Engineer: What surface does the binder cover on this Bacillaceae kinase?

Analyst: A stretch of loops and helices rich in lysine and arginine, with some exposed hydrophobic side chains. All structures and binding outcomes here come from computation, not experiment.

Engineer: The target is: MENFKSISVTRTKGSKSLKISNPTSYKVIGQGKQGAVFQLTPQKCVKIFANPKQAKKEIRIMKELEGLPFMPKTFETGTNYIVMEFVKGVPIDQYLKEKGTLSNSLTKQIIVLVKAMKQYNKTNVENKHVLVTEEGVVKKIDHGSKHFIDNRNSVPYKIFRTLDKLDLLDTFLDQVKEIEPQLYEDWKKKIRNSR

The starting binder is: MTYAEQYFQGLVRGWNRYLERVRAGEDESLLIAAEDPIKSAIDDLEAHIYMYKKAIGDSVEPDQQEELDRHYSYIDYLKRNFLN

Here is the predicted structure of the unmutated complex.
Amino acid sequence: MENFKSISVTRTKGSKSLKISNPTSYKVIGQGKQGAVFQLTPQKCVKIFANPKQAKKEIRIMKELEGLPFMPKTFETGTNYIVMEFVKGVPIDQYLKEKGTLSNSLTKQIIVLVKAMKQYNKTNVENKHVLVTEEGVVKKIDHGSKHFIDNRNSVPYKIFRTLDKLDLLDTFLDQVKEIEPQLYEDWKKKIRNSR
Amino acid sequence: MTYAEQYFQGLVRGWNRYLERVRAGEDESLLIAAEDPIKSAIDDLEAHIYMYKKAIGDSVEPDQQEELDRHYSYIDYLKRNFLN
Repeated sequence: MENFKSISVTRTKGSKSLKISNPTSYKVIGQGKQGAVFQLTPQKCVKIFANPKQAKKEIRIMKELEGLPFMPKTFETGTNYIVMEFVKGVPIDQYLKEKGTLSNSLTKQIIVLVKAMKQYNKTNVENKHVLVTEEGVVKKIDHGSKHFIDNRNSVPYKIFRTLDKLDLLDTFLDQVKEIEPQLYEDWKKKIRNSR
Repeated sequence: MTYAEQYFQGLVRGWNRYLERVRAGEDESLLIAAEDPIKSAIDDLEAHIYMYKKAIGDSVEPDQQEELDRHYSYIDYLKRNFLN
């Protein structure tokens, strides 16, 4: 097996793009401002960071959330990298559009995700970062992004809008009302009062 | 404060803190953690106003109209000054 540690990911001062030197056959499967993701096996990938301080931040968050059902498994970490589960799934909006229905199980997983993300000011999660596997399991990817807006709202407005456009919001809210009635009432009040 | 007011004030504070750190010579890669934070902020405001409009319905009271206008004003400001 080739050594992914030979891959170099750097950022030139003043440049918004990464400079990648990849002497391996590992395929790049994602690239952002912090680093790049390479597929190691069908089940594993590695995120390699240009700045070790960003790696440390993402590692801390992943360790704090370890064991939650929506978290990819972490296999190995280092100064500038994280080896983790490669998640096979589609974005949640695509999944729901294809299914046309919303299971009670999926609603429960969304509730768990949103409540966990609240502590990081990320309750309003991006559809592209919430995947659903073939087995119907929710997985949240990309945990290193810092939200530089200090806004502690608890309502997942982007998910609500997506559900409404798919004619699934009433179904979702009815299920939330059954599962966590206090959360349902809190969300309804905040939306109505623009809070 | 309402959602839009809190959100916009938070955005201004965060952006000013970012600029101060850049002027002080900090590595921008440590400061730009989120991809396209302005686009994300606009979409956050748009998602909120979408749900707010649905909740209040067609009989809009003056304070509700003021809140709608505030959202539109902030969204327009962000688009014109940061995405042009």

Each trial edits the parent sequence, our best binder so far. Is T2R tolerated without loss of affinity?

Analyst: Yes, predicted affinity is about unchanged. In the binder's opening loop, threonine only grazes target S194 and R195, and arginine finds no lasting partner. T2 stays.

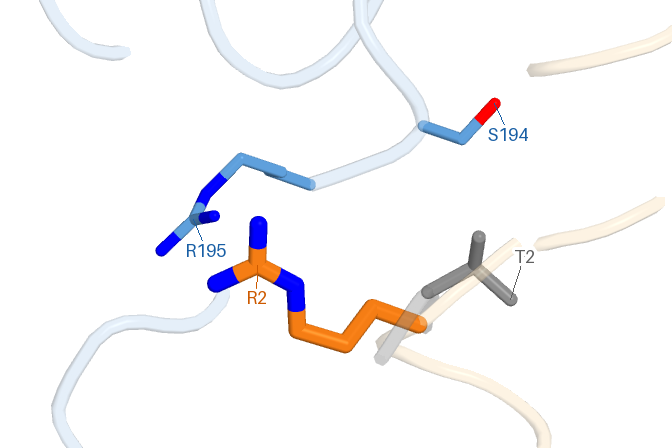
T2R beside target S194 and R195, with the old side chain gray, the new one orange and target residues blue. Dashes in these pictures mark polar contacts in a single prediction; the text goes by what most predictions agree on, which may be fewer bonds.

Engineer: With P37N, does the binder hold on any differently?

Analyst: Yes, it is predicted to hold on better, and N37 joins the parent sequence. Both residues rest against target F148, so contacts don't explain the gain. Replacing proline may relieve strain in helix 2.

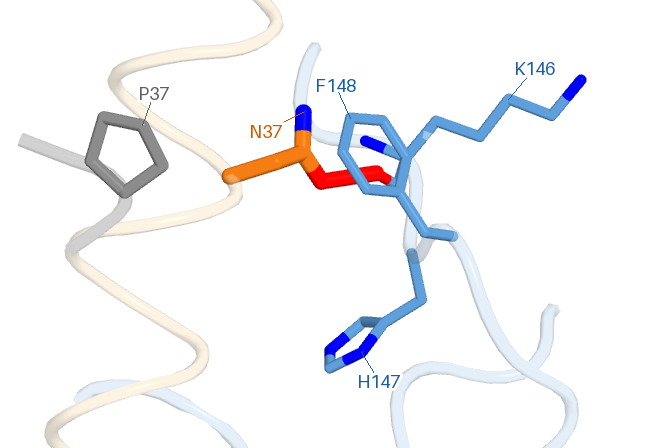
P37N with target K146, H147 and F148.

Engineer: Is complex formation favoured or disfavoured by D44E?

Analyst: Neither, as modelled. In helix 2, aspartate hydrogen-bonds to target N124 and forms a salt bridge with K158. The longer glutamate loses both, though a new bridge between binder D36 and target K33 may compensate. D44 stays.

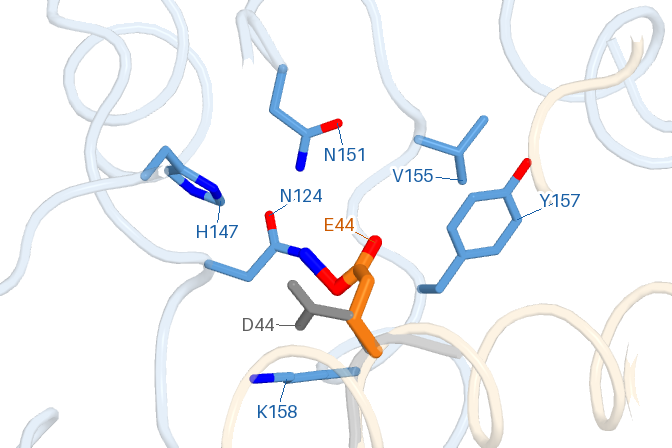
D44E near target N124, Y157 and K158.

Engineer: Is Y52A tolerated?

Analyst: Yes, with similar predicted affinity. This helix 2 tyrosine leans on target S194, which alanine hardly reaches, so the ring seems dispensable. The edit isn't kept.

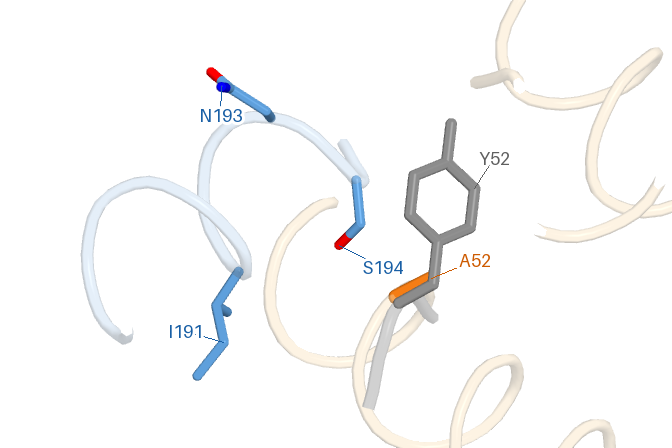
Y52A with target I191, N193 and S194.

Engineer: Does T2Q change the binder's hold?

Analyst: Not really, in the prediction. Glutamine lies against target R195, which threonine doesn't reach in this parent sequence, while binder Y3 loses its backbone hydrogen bond to target S194. T2 stays.

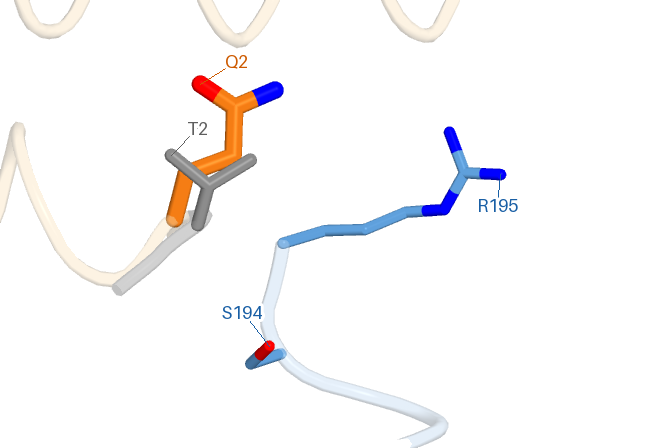
T2Q beside target S194 and R195.

Engineer: Do G10F, S29T, A33D and A47I together favour or disfavour the complex?

Analyst: Neither, by computation, and none is kept. In helix 1, F10 reaches target D150, where glycine only brushes F148 and I149. In helix 2, T29 preserves serine's hydrogen bond to target N51, and D33 adds bonds to target Q34 and Q54. Like alanine, I47 meets target Y157, K158 and R161. Gains and losses could be cancelling.

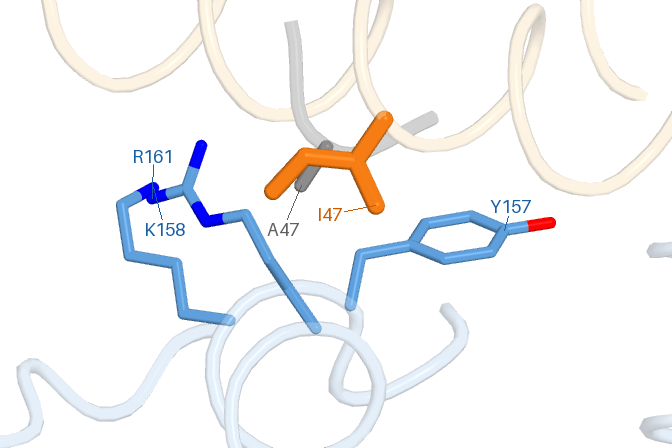
A47I against target Y157, K158 and R161.

Engineer: Is E35Q tolerated?

Analyst: Yes, expected affinity holds steady. Neutralising this helix 2 glutamate removes salt bridges to target K16 and K33, which suggests they contribute little. E35 stays.

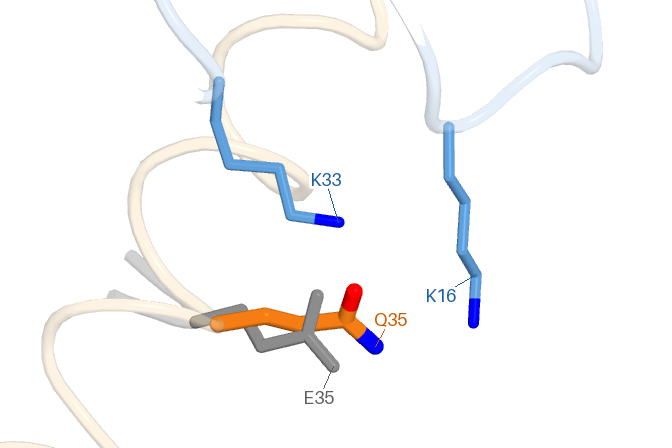
E35Q with target K16 and K33.

Engineer: If we swap in L11I, is the hold any different?

Analyst: Yes, the predicted hold improves, and I11 is carried forward. Yet leucine in helix 1 presses on target F148, while isoleucine only skims F148 and I149. The benefit may be indirect, as binder D27 and S29 gain hydrogen bonds to target N51 and R11, respectively.

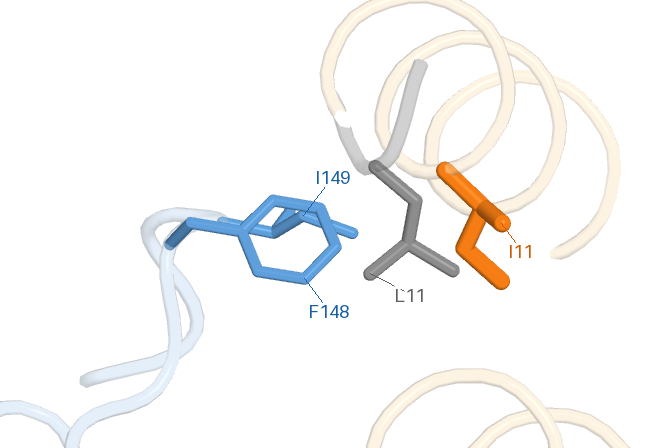
L11I beside target F148 and I149.

Engineer: Is the complex favoured or disfavoured by I11L, S29A, L31E and I38A?

Analyst: Favoured in the prediction, and all four enter the parent sequence. The restored L11 sits against target I149. In helix 2, A29 gives up serine's contacts with target R11 and N51 but keeps a backbone hydrogen bond to Q34. E31 grazes target K16, where leucine had no steady partner, and A38 loses isoleucine's contact with target F148.

The binder also shifts, and its Y3 gains a hydrogen bond to the backbone of target V155 and contact with K190. That repositioning may help, but no single edit can take the credit.

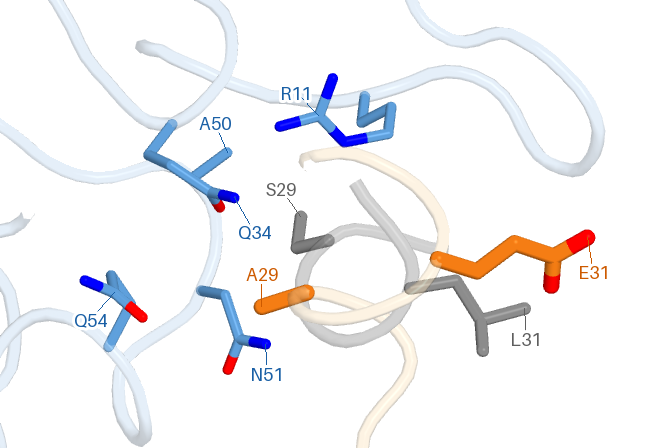
S29A and L31E near target R11, Q34 and N51.

Engineer: Are I32W, D36S, N37I and D43K, all in helix 2, tolerated?

Analyst: No, predicted affinity falls, so they are dropped. W32 trades isoleucine's contact with target R11 for K16 and Q34, S36 loses the salt bridge to target K33, and I37 still meets target F148. K43 forfeits bridges to target K158 and R161 and puts a positive charge near K128. That reversal is a plausible culprit, but it isn't isolated, and the pose shifts too.

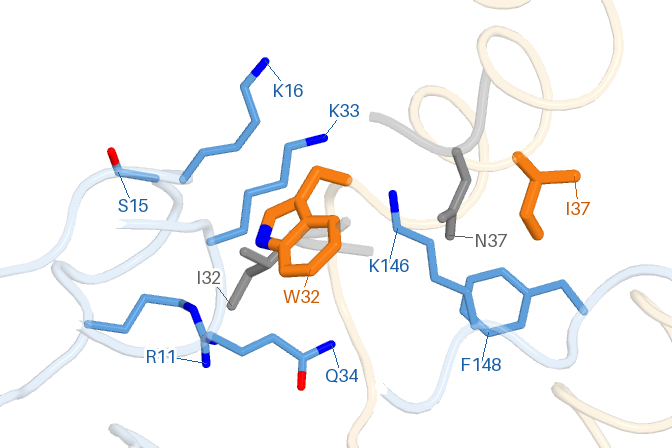
I32W and N37I near target K16, K33, Q34 and F148.

Engineer: Does A47E alter the hold?

Analyst: Yes, the predicted hold is far weaker, and A47 stays. Alanine nestles against target Y157, K158 and R161. Glutamate might seem suited to those positive neighbours, but it forms no salt bridge and loses R161. It may be too large for the space.

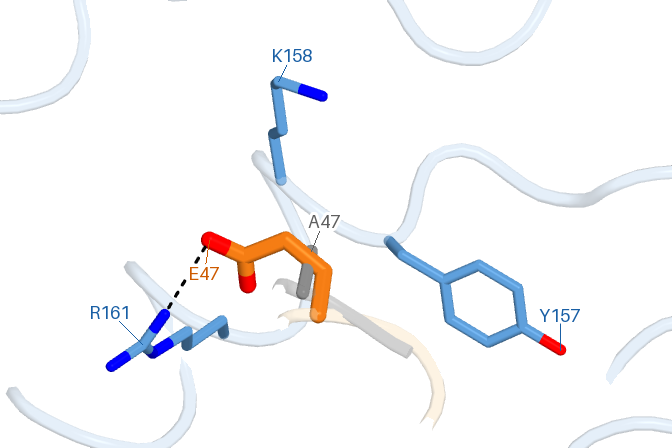
A47E against target Y157, K158 and R161.

Engineer: Does A47I alone favour or disfavour the complex?

Analyst: It is strongly disfavoured in the model, and is dropped. Isoleucine keeps alanine's three neighbours, while binder A4 loses its backbone bond to target S194. Bulk may be unsettling the fit. The earlier trial containing A47I came out even, so its companion edits or that older pose may have accommodated it.

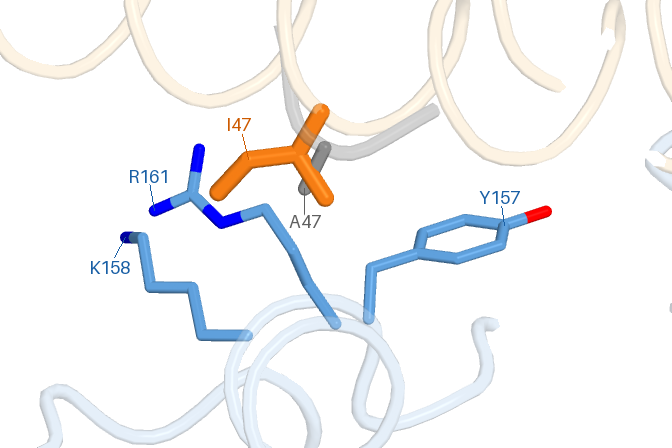
A47I beside target Y157, K158 and R161.

Engineer: Is A33N tolerated?

Analyst: Yes, with computed affinity about unchanged. This helix 2 alanine just brushes target Q34, and asparagine hydrogen-bonds to it. Binder Y3 meanwhile loses target V155 and Y157, perhaps offsetting that. A33 stays.

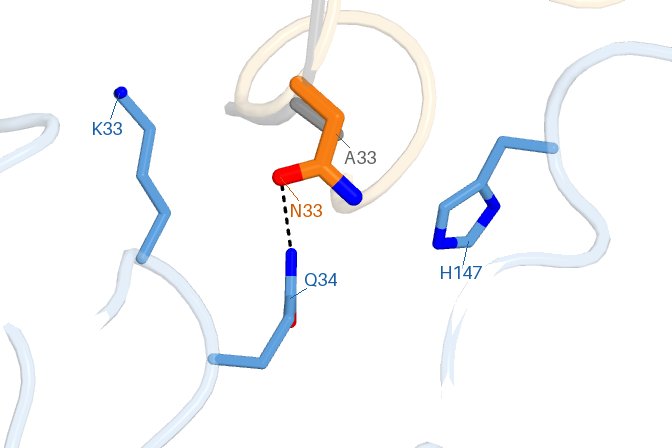
A33N with target K33, Q34 and H147.

Engineer: Does D36S by itself change the hold?

Analyst: Not really; the prediction is much as before, and D36 stays. Serine loses the salt bridge to target K33, which therefore seems optional. This edit alone doesn't account for the decline in its earlier group.

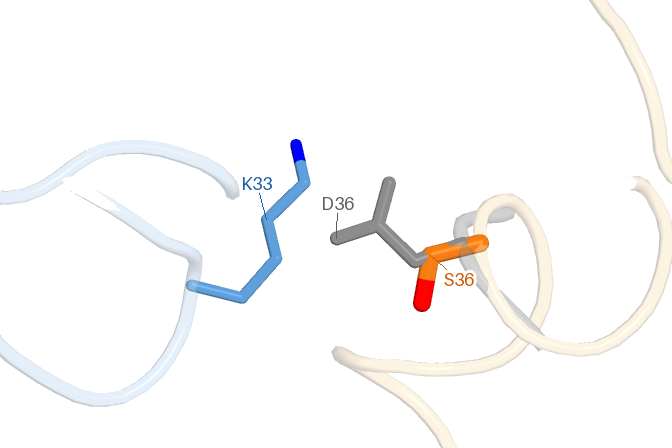
D36S beside target K33.

Engineer: Is the complex favoured or disfavoured by K54R?

Analyst: Neither, as predicted. Late in helix 2, arginine keeps lysine's salt bridge to target D164 and adds one to D170. Either positive side chain appears to suit this acidic spot, and K54 stays.

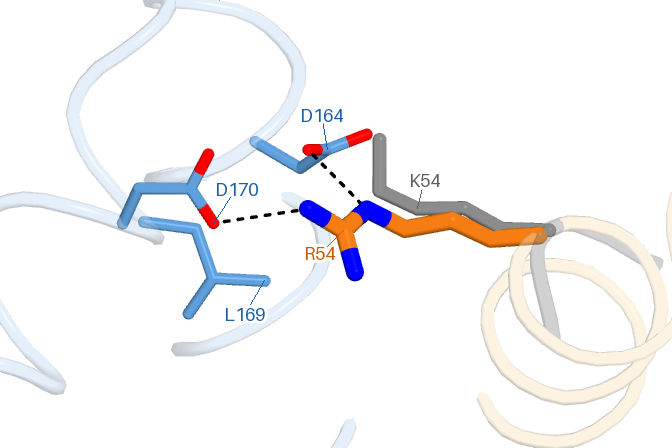
K54R with target D164, L169 and D170.

Engineer: Are Y7I, G10M, D36P and Y50Q tolerated?

Analyst: No, predicted affinity drops sharply, and they are discarded. The variant has no reliable placement, so its contacts are unknown. In the parent sequence, Y7 lies against target Y157, G10 has no steady partner, and D36 pairs with target K33. Y50, in helix 2, covers target R161 and K165 and hydrogen-bonds to D164. Losing two rings or putting proline in a helix could each hurt.

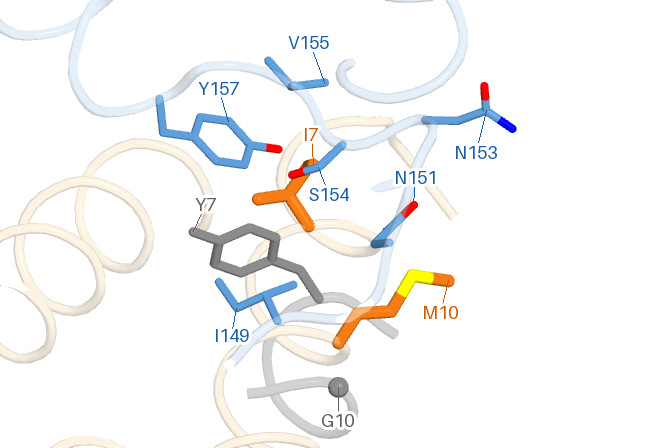
Y7I and G10M, laid onto the parent sequence's pose, near target I149, N151 and Y157.

Engineer: With Y3L, L30E, D43A and A47P, is the hold any different?

Analyst: Yes, it is predicted to be far weaker, and none is kept. In helix 1, L3 lacks the hydroxyl that lets tyrosine bond to target V155, and it loses Y157 as well. Position 30 has no steady contact either way. A43 abandons the bridges to target K158 and R161, while P47 keeps alanine's neighbours but may distort helix 2. The pose shifts, and the blame can't be divided.

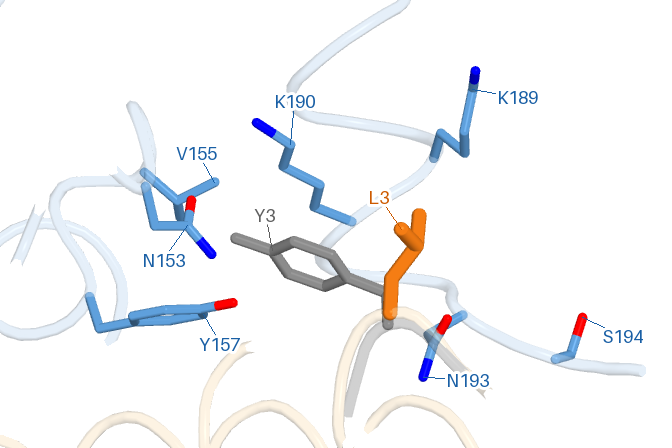
Y3L near target V155, Y157, K190 and N193.

Engineer: Which design is best overall?

Analyst: The one carrying S29A, L31E, P37N and I38A, with leucine back at 11. It is predicted to bind far better than the start, with a confidently modelled interface.

Its sequence is: MTYAEQYFQGLVRGWNRYLERVRAGEDEALEIAAEDNAKSAIDDLEAHIYMYKKAIGDSVEPDQQEELDRHYSYIDYLKRNFLN

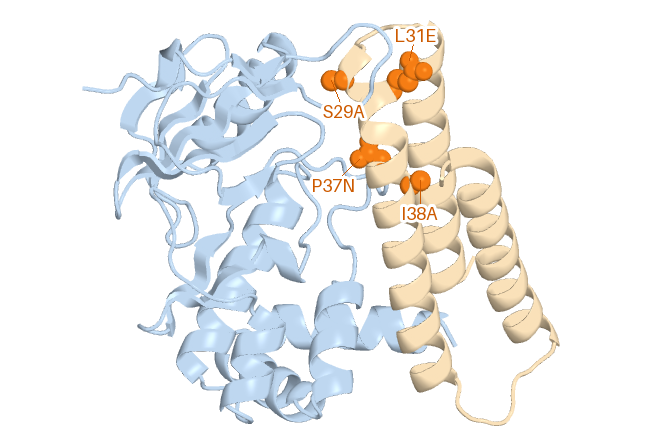
The final complex, with the target pale blue, the binder pale orange and side chains that differ from the start as orange spheres.

Engineer: So what does this target want from a binder?

Analyst: The predictions favour a close fit of helix 2 against target Y157, K158 and R161, with a small alanine at binder position 47. Acidic D43 and D44 complement the positive charges there, although glutamate is tolerated at 44. Binder Y50 and a positive residue at 54 engage target D164, and M51 covers target Y157, F160 and L169.

In helix 1, Y3 and Y7 also meet target Y157, while L11, W15 and Y18 supply hydrophobic contact with target I149 and F148. Beside F148, asparagine is favoured over proline at binder position 37. The case for Y3, Y7, D43 and Y50 rests on contacts and grouped edits, and M51, W15 and Y18 are untested.

In the final pose, the predictions argue against larger side chains at 47 and, less firmly, against removing the negative charge at 43, stripping those tyrosines or adding prolines to helix 2. The single edits at 2, 33, 35, 36 and 52 change little, so an extra hydrogen bond or salt bridge is no guarantee of better predicted binding.